# Designing an antibody Fv against a Leptospirillum NIL domain protein

The target is a NIL domain-containing protein from Leptospirillum, possibly a single domain of the full protein.

Target sequence: MAQLRIHLTFPEDRVRDPIIYEISKNFQVIPNIRRADVSDKTGWMELELVGDLSEIESTIDWLRKKGVHVDPLEKSILEG

Starting Fv, heavy and light chains: VH: EVQLVESGGGLVQPGGSLRLSCAASGFTFSEDNSSWVRQAPGKGLEWVATINKDGSKKYYLDSVKGRFTISRDSSKNTLYLQMNSLRAEDTAVYYCAPDDDVAFEYWGQGTLVTVSS VL: DIQMTQSPSSLSASVGDRVTITCKASQNINLYLAWYQQKPGKAPKTLIYLAKIPETGVPSRFSGSGSGTDFTLTISSLQPEDFATYFCLQVKNIPYTFGQGTKVEIK

Predicted starting complex, target first:
């Protein structure tokens, strides 16, 4: 089990997507919301992802493919 | 609508050179990694080269390393493959394909390179 | 390098049949597998990425499953437009590698 804190920035066309539900549906990770500020047009969120490292990596790649900007807030797991 | 148009293919003798181009519209190459994939006539698909999205790293299939160079011109939104010291086994249709770390999502129509005496 | 082995190499099926194509990786690739459809003279088209997630616009009869080394593409009810060659691709490690392909033909 690993955990990684990430910062998400949503483009306007993604800000209404149910991304917490979709993460939980598609991947074996537990997303915990730490901070968020989401409006009708803009948003950001700080999540903690808990799960196997490979599942966390897949979740991040999926978010980026959907157009969500993802910044790791810790030492990047994407390097390893 | 995303469009990718490869060009620069043709007939060339062994040892010759060609430069392939892939012009994009509806998509910006610097947003993703960019790759070349080839398919010999009647054969399967083979990855050839990738340039990462910030251009800092380039990767090549071992059999083309040292002969092929991938590059990108952001001002023209165009991906290139410089192919030197061409061999018969390089004969293929060459596709350009953006690479979003999980798939080659968009593909051009391909450009045929034939290496023959 | 990671080798991708598809089976079968070809199959014959009728419209309405359930078709299953498998792909085996020589090393663990987690979920980093994509499935492609290619018709003669055309570029490949993405069907599935991350082993199980369908690309936008892909009909629901296409599904993917698996993780690690063993992966499956299923066509639940084959349609006339599905006669094509199917490829898997691993994108876990460079060099990226494709399976040899599975040609699906009309019976």
């Amino acid at each position: 089990m690993a955990q990684l804190r990430i910062h998400l920035t949503f483009p306007e066309d993604r800000v209404r997507d149910p991304i917490i539900y979709e993460i939980s549906k598609n991947f074996q990770v537990i997303p915990n919301i730490r901070r968020a500020d989401v409006s009708d047009k803009t948003g950001w969120m700080e999540l903690e992802l808990v799960g196997d490292l490979s599942e966390i990596e897949s979740t991040i790649d999926w978010l980026r493919k959907k157009g969500v900007h993802v910044d790791p807030l810790e030492k990047s797991i994407l390097e390893g | 609508e995303v469009q990718l148009v490869e060009s620069g293919g043709g007939l060339v003798q062994p040892g010759g050179s060609l430069r392939l181009s892939c012009a994009a519209s509806g998509f910006t190459f610097s947003e993703d990694n960019s790759s070349w994939v080839r398919q010999a006539p009647g054969k399967g698909l083979e990855w050839v080269a990738t340039i990462n999205k910030d251009g800092s790293k380039k990767y090549y299939l071992d059999s083309v390393k040292g002969r092929f160079t991938i590059s990108r011109d952001s001002s023209k939104n165009t991906l290139y493959l410089q192919m030197n010291s061409l061999r018969a086994e390089d004969t293929a249709v060459y596709y350009c394909a953006p690479d979003d770390d999980v798939a080659f999502e968009y593909w051009g129509q391909g450009t045929l390179v034939t290496v023959s005496s | 390098d990671i080798q991708m082995t598809q089976s079968p190499s070809s199959l014959s099926a009728s419209v309405g049949d359930r078709v299953t194509i498998t792909c085996k990786a020589s090393q663990n690739i987690n979920l980093y597998l994509a499935w492609y459809q290619q018709k003669p003279g055309k570029a490949p088209k993405t069907l599935i990425y991350l082993a199980k997630i369908p690309e936008t616009g892909v009909p629901s009869r296409f599904s993917g499953s698996g993780s690690g080394t063993d992966f499956t593409l299923t066509i639940s009810s084959l349609q006339p437009e599905d006669f094509a060659t199917y490829f898997c691709l691993q994108v876990k490690n460079i060099p990226y590698t494709f399976g040899q392909g599975t040609k699906v033909e009309i019976k």

The site is mostly helical, comprising target Asn26, Ser54, Glu55, Glu57, Ser58, Asp61, Trp62 and Lys65, plus Phe27 in a loop. Numbering is sequential along each chain, not by an antibody scheme. Every structure and effect described here is computed, not measured. Each mutant is built on and compared with the current lead, initially the starting Fv.

## 1. Light Ile53

Light p.Ile53Val shortens a CDR-L2 side chain that rests against target Asn26, Phe27 and Trp62. It is predicted to render the binder far less potent. The mutant has no reliable placement on the target. Valine is still hydrophobic, so the loss suggests that reach matters at this aromatic patch.

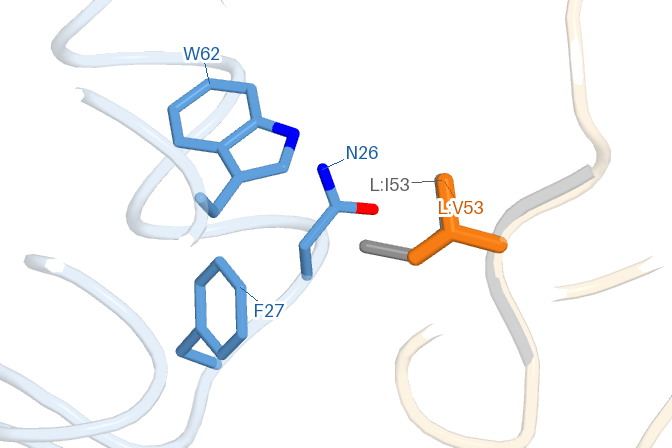
Light p.Ile53Val, overlaid on the earlier pose by target Asn26, Phe27 and Trp62, with the old side chain gray, the new one orange and target residues blue. Only one of the repeated predictions is pictured each time, with dashes for its possible hydrogen bonds; some don't hold up in repeat predictions, and the text doesn't count them.

## 2. Light Ile53

Light p.Ile53Thr puts a small polar residue against the same target Asn26, Phe27 and Trp62. Modeling suggests that it loosens binding greatly, and no dependable pose emerges. Threonine is as short as valine and less hydrophobic, so it probably also covers the rings poorly.

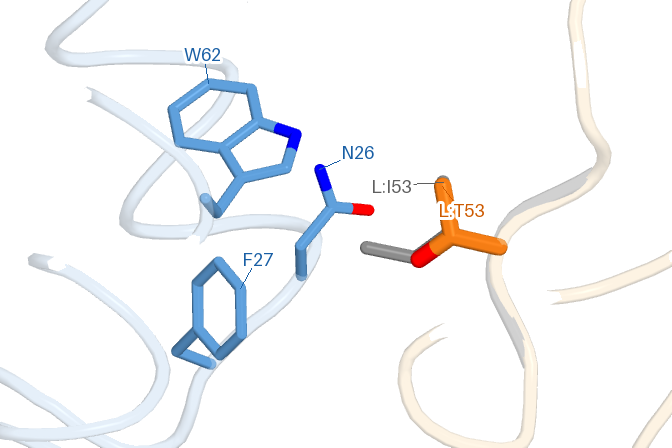
Light p.Ile53Thr, overlaid on the earlier pose by target Asn26, Phe27 and Trp62.

## 3. Heavy Lys53 and Glu105

This mutant combines heavy p.Lys53Arg and p.Glu105Asp. Lys53 in CDR-H2 has no stable target contact, while Glu105 in CDR-H3 only grazes target Lys65. The pair seems to help predicted binding and becomes the current lead. Arg53 makes no lasting contact either, but Asp105 forms a salt bridge with target Lys65. The shorter acid may position its charge better, though neither substitution is tested alone.

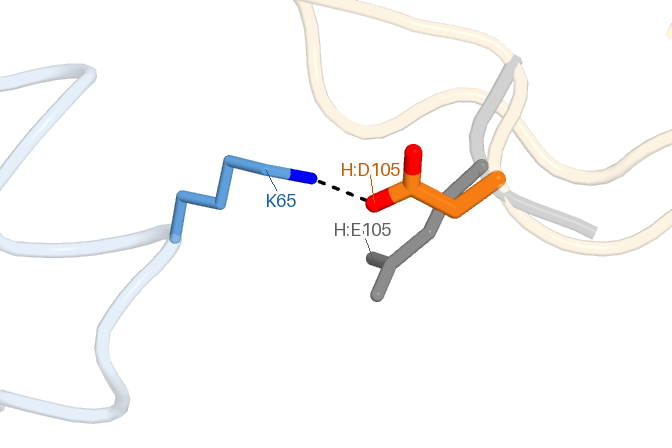
Heavy p.Glu105Asp beside target Lys65.

## 4. Light Asn30 and Leu50

Light p.Asn30Asp and p.Leu50Asp add acids where CDR-L1 Asn30 meets target Ser54 and CDR-L2 Leu50 lies against target Phe27 and Trp62. The computed verdict is a probable large impairment, with no trustworthy pose. Burying charge against aromatic rings is a plausible cause, but Asp30 could also be repelled by nearby target acids.

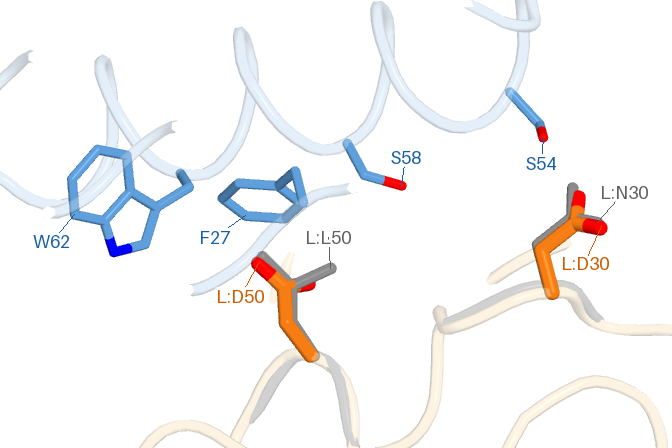
Light p.Leu50Asp and p.Asn30Asp, overlaid on the earlier pose by target Phe27, Ser54, Ser58 and Trp62.

## 5. Heavy Asp105

Heavy p.Asp105Arg reverses the charge of a residue salt-bridged to target Lys65. The mutant likely ranks far below the current lead in predicted binding, and its placement is uncertain. Arginine presumably swaps attraction to the lysine for repulsion.

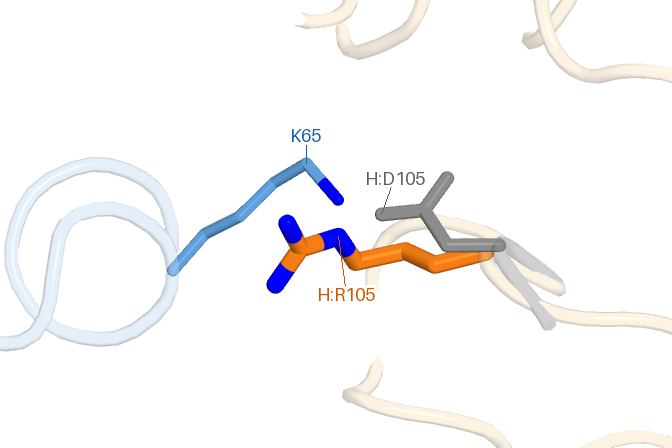
Heavy p.Asp105Arg, overlaid on the earlier pose by target Lys65.

## 6. Heavy Asp105, light Asn30 and Ile53

Heavy p.Asp105Asn joins light p.Asn30Leu and p.Ile53Arg. The old residues contact, respectively, target Lys65, Ser54 and the Asn26/Phe27/Trp62 patch. With these applied, binding is expected to be reduced.

The pose changes, and Asn105 has no steady partner. Leu30 lies against target Glu57, Ser58 and Asp61, while Arg53 touches target Asn26 and hydrogen-bonds to the target Lys25 backbone. These contacts apparently cannot replace the salt bridge and aromatic packing.

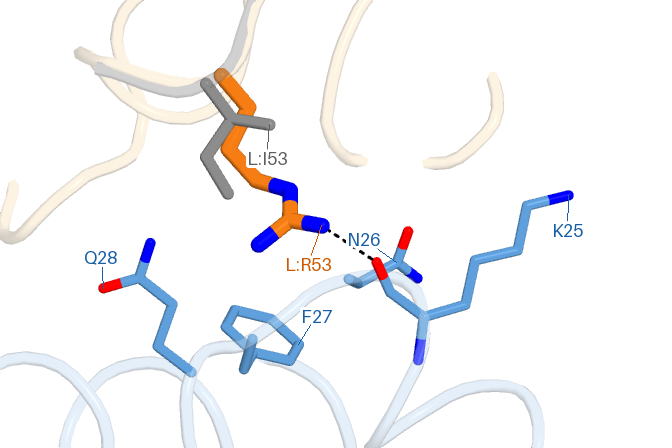
Light p.Ile53Arg near target Lys25, Asn26, Phe27 and Gln28, with the old binder overlaid on the new pose.

## 7. Light Ile94

Light p.Ile94Pro alters a CDR-L3 residue with no stable target contact. It is predicted to make the binder more potent, and the mutant becomes the current lead. Pro94 gains no contact, and light Tyr32 loses its hydrogen bond to the target Ser58 backbone. Proline may stiffen the loop, but the contacts do not explain the gain.

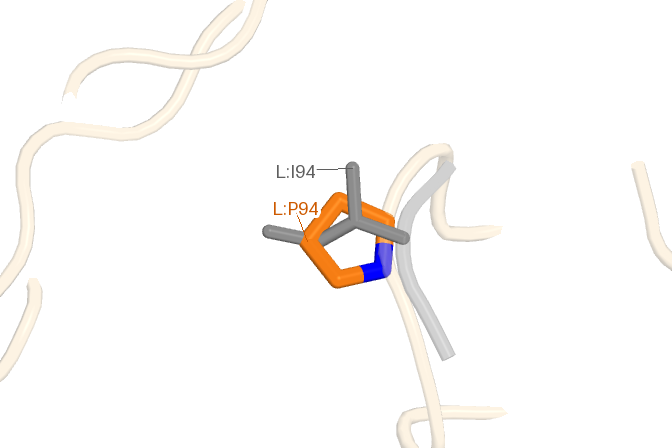
Light p.Ile94Pro, with no target residue close enough to draw.

## 8. Heavy Asp101, light Tyr32 and Glu55

Heavy p.Asp101Tyr removes an acid lying near the like-charged target Asp61. Light p.Tyr32Trp replaces a CDR-L1 ring that touches and hydrogen-bonds to that aspartate, and light p.Glu55Gly removes a CDR-L2 salt bridge to target Lys65. Modeling suggests much looser binding, with no reliable pose. Losing these polar anchors may outweigh any relief of repulsion.

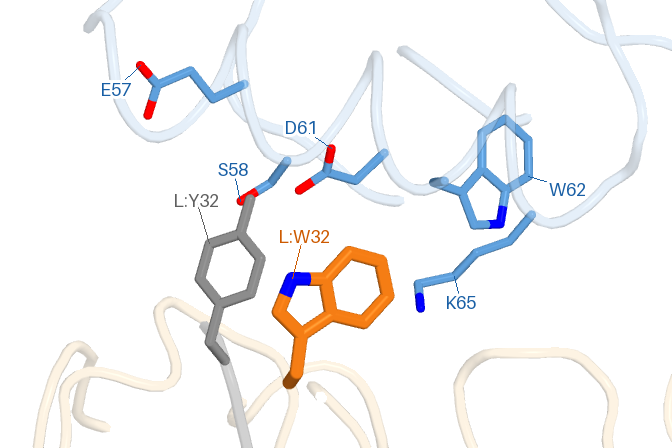
Light p.Tyr32Trp near target Glu57, Ser58, Asp61, Trp62 and Lys65.

## 9. Heavy Asp100

Heavy p.Asp100Gly strips away a CDR-H3 side chain that lies against target Lys65 and forms a salt bridge with it. This seems to hurt predicted binding. Gly100 holds no steady contact, suggesting that the lysine's other acidic partners do not fully compensate.

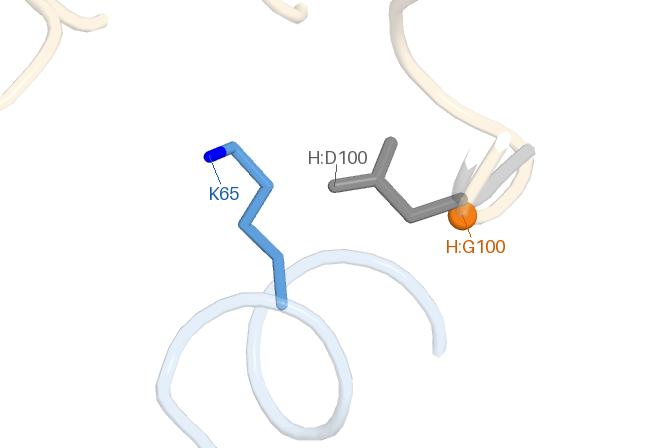
Heavy p.Asp100Gly beside target Lys65.

## 10. Light Leu50

Light p.Leu50Pro replaces the leucine covering target Phe27 and Trp62. The prediction is a probable severe impairment, without a credible pose. Like aspartate, proline lacks leucine's hydrophobic reach, and it may also distort CDR-L2.

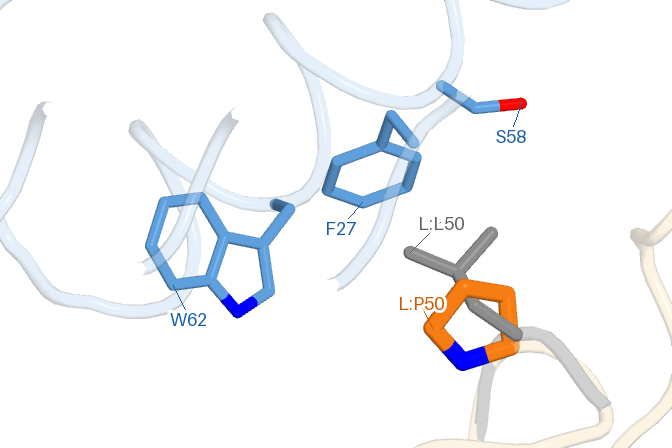
Light p.Leu50Pro, overlaid on the earlier pose by target Phe27, Ser58 and Trp62.

## 11. Heavy Asp105

Heavy p.Asp105His puts an imidazole ring in place of the acid paired with target Lys65. This mutant likely ranks far below the current lead in modeled binding, and cannot be placed reliably. Histidine, arginine and asparagine all lack the negative charge this position appears to need.

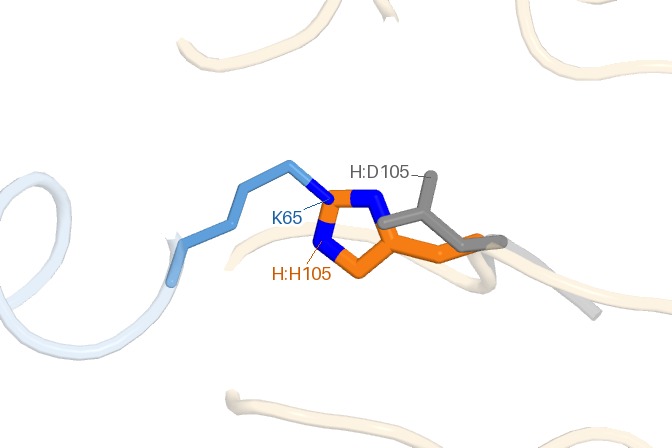
Heavy p.Asp105His, overlaid on the earlier pose by target Lys65.

## 12. Light Tyr32, Tyr49 and Lys52

This mutant carries light p.Tyr32Glu, p.Tyr49Ile and p.Lys52Leu. Tyr32 hydrogen-bonds to target Asp61, framework Tyr49 lies against target Trp62 and Lys65, and Lys52 hydrogen-bonds to the target Asn26 backbone. Binding is expected to be sharply reduced, and no convincing pose results. Glu32 could repel target Asp61, while the other substitutions remove a ring and a hydrogen-bond donor; their effects cannot be separated.

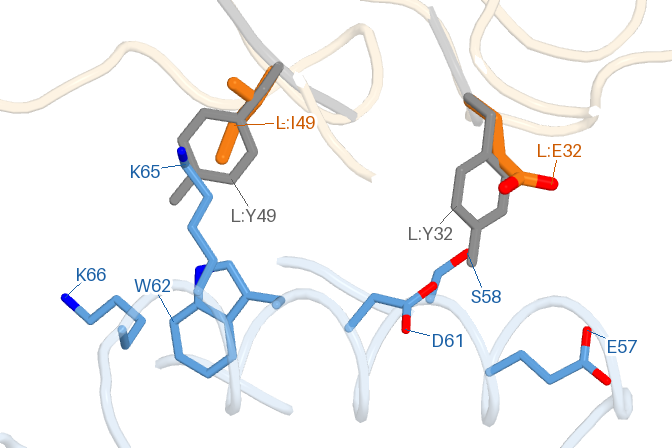
Light p.Tyr32Glu and p.Tyr49Ile, overlaid on the earlier pose by target residues including Asp61, Trp62 and Lys65.

## 13. Heavy Asp101, light Leu31 and Tyr32

Heavy p.Asp101Gly accompanies light p.Leu31Lys and p.Tyr32Phe. Asp101 sits near target Asp61, Leu31 touches target Phe27, and Tyr32 hydrogen-bonds to target Asp61. Together they are predicted to render the binder far less potent.

In an altered pose, Gly101 just brushes target Lys65. Lys31 hydrogen-bonds to the target Asn26 backbone and forms a salt bridge with target Glu55. Phe32 contacts target Ser58, Asp61, Trp62 and Lys65 without a hydrogen bond. The missing hydroxyl or a more flexible CDR-H3 could be responsible.

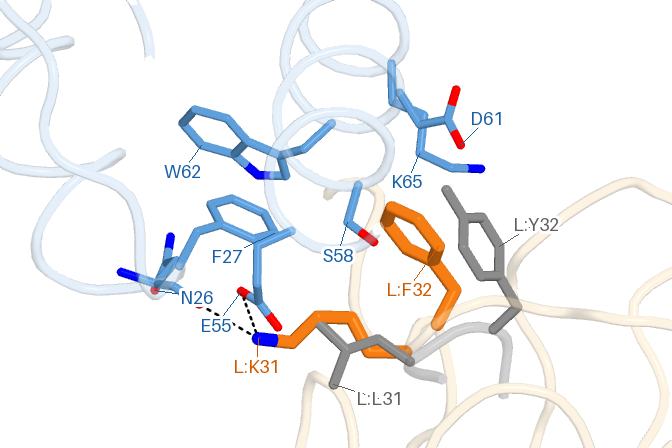
Light p.Tyr32Phe and p.Leu31Lys among target residues including Asn26, Phe27, Glu55 and Asp61.

## 14. Heavy Asp32 and Ala103, light Leu31

Heavy p.Asp32Tyr (CDR-H1) and p.Ala103Ser (CDR-H3) change residues without stable target contacts, while light p.Leu31Arg changes one resting on target Phe27. The modeled complex suggests tighter binding, and this mutant becomes the current lead.

Heavy Tyr32 has no steady contact, and Ser103 only skims target Lys65. Arg31 keeps the Phe27 contact, forms a salt bridge with target Glu55 and hydrogen-bonds to the target Asn26 backbone, a bond light Lys52 loses. Arginine's long stem and charged tip plausibly suit this mixed surface. Its contribution is not isolated, however, and Lys31 makes similar polar contacts in a mutant that fares much worse.

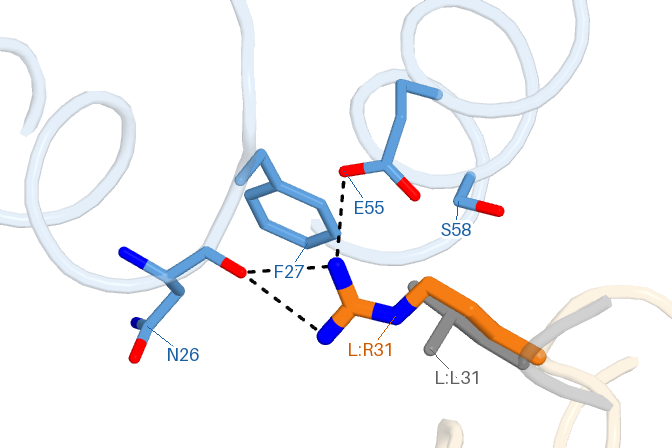
Light p.Leu31Arg near target Asn26, Phe27, Glu55 and Ser58.

## 15. Heavy Asp100 and light Asn30

Heavy p.Asp100Val replaces an acid bridged to target Lys65, and light p.Asn30Gly removes a side chain that now only grazes target Ser54. The pair seems to weaken predicted binding. Val100 still touches the lysine but cannot pair with its charge, and Gly30 has no stable contact. As with Gly100, the missing salt bridge is a likely cause.

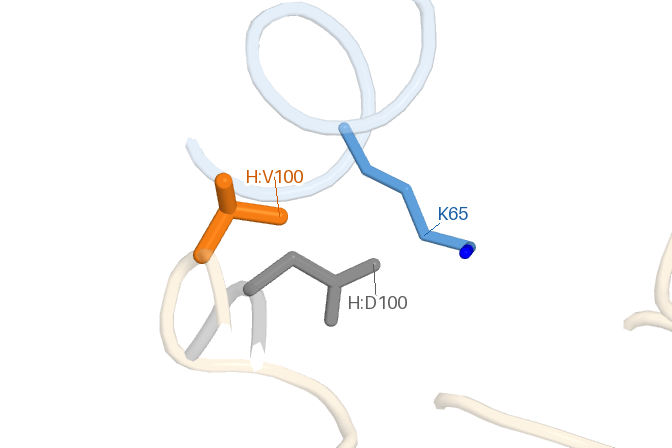
Heavy p.Asp100Val beside target Lys65.

## 16. Light Glu55

Light p.Glu55Lys reverses another charge paired with target Lys65. Modeling points to a probable large impairment and yields no dependable pose. As with glycine here, the salt bridge becomes impossible, and lysine presumably adds repulsion.

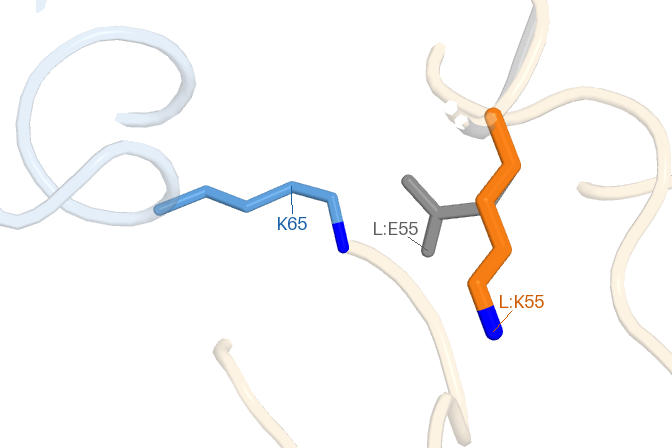
Light p.Glu55Lys, overlaid on the earlier pose by target Lys65.

## 17. Light Arg31 and Tyr32

Light p.Arg31Tyr and p.Tyr32Ile replace neighbors that engage target Asn26, Phe27 and Glu55 (Arg31) and target Asp61 (Tyr32). The mutant likely ranks far below the current lead in predicted binding.

Tyr31 lies along target Ser54, Glu57 and Ser58, hydrogen-bonding to the backbone of the latter two and to target Asp61, which Ile32 scarcely reaches. Light Leu50 trades target Phe27 for Asp61, and light Lys52 touches target Phe27 and regains its Asn26 bond. Light Tyr49 loses a hydrogen bond to target Trp62, and light Glu55 its salt bridge. The new contacts apparently do not repay this disruption.

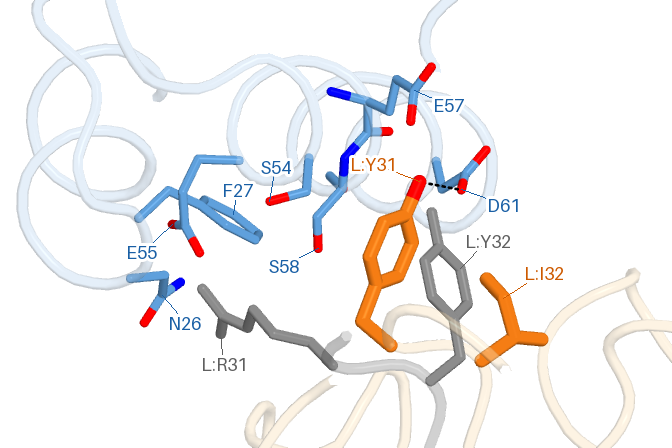
Light p.Arg31Tyr and p.Tyr32Ile among target residues including Phe27, Ser54, Glu57, Ser58 and Asp61.

## Final design

Mutant 14 is the best overall, with a confidently modeled interface and far better predicted binding than the start. It carries heavy p.Asp32Tyr, p.Lys53Arg, p.Ala103Ser and p.Glu105Asp, and light p.Leu31Arg and p.Ile94Pro.

Final sequence: VH: EVQLVESGGGLVQPGGSLRLSCAASGFTFSEYNSSWVRQAPGKGLEWVATINRDGSKKYYLDSVKGRFTISRDSSKNTLYLQMNSLRAEDTAVYYCAPDDDVSFDYWGQGTLVTVSS VL: DIQMTQSPSSLSASVGDRVTITCKASQNINRYLAWYQQKPGKAPKTLIYLAKIPETGVPSRFSGSGSGTDFTLTISSLQPEDFATYFCLQVKNPPYTFGQGTKVEIK

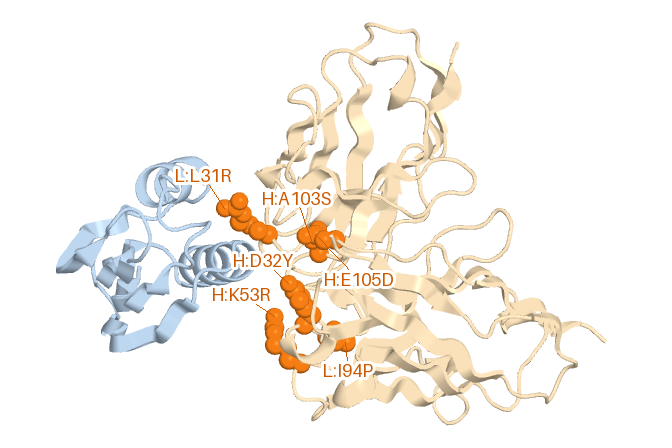
The final complex, with the target pale blue, the binder pale orange and side chains differing from the start as orange spheres.

## What the target wants

The predictions favor acids around target Lys65, at heavy Asp100, heavy Asp105 and light Glu55, with heavy Val102 and light Tyr49 packed alongside. Over target Phe27 and Trp62, they favor hydrophobic side chains with enough reach: light Leu50 and Ile53.

On evidence from combined substitutions only, they also favor light Arg31 spanning target Asn26, Phe27 and Glu55, and light Tyr32 donating a hydrogen bond to target Asp61. Proline is preferred to isoleucine at light 94, for reasons the contacts do not show.

The models argue against neutralizing or reversing the acids facing target Lys65, and against short, polar or charged replacements at light 50 and 53. Heavy Asp101 remains near the like-charged target Asp61, but it is never replaced alone, so any benefit from removing it is unresolved.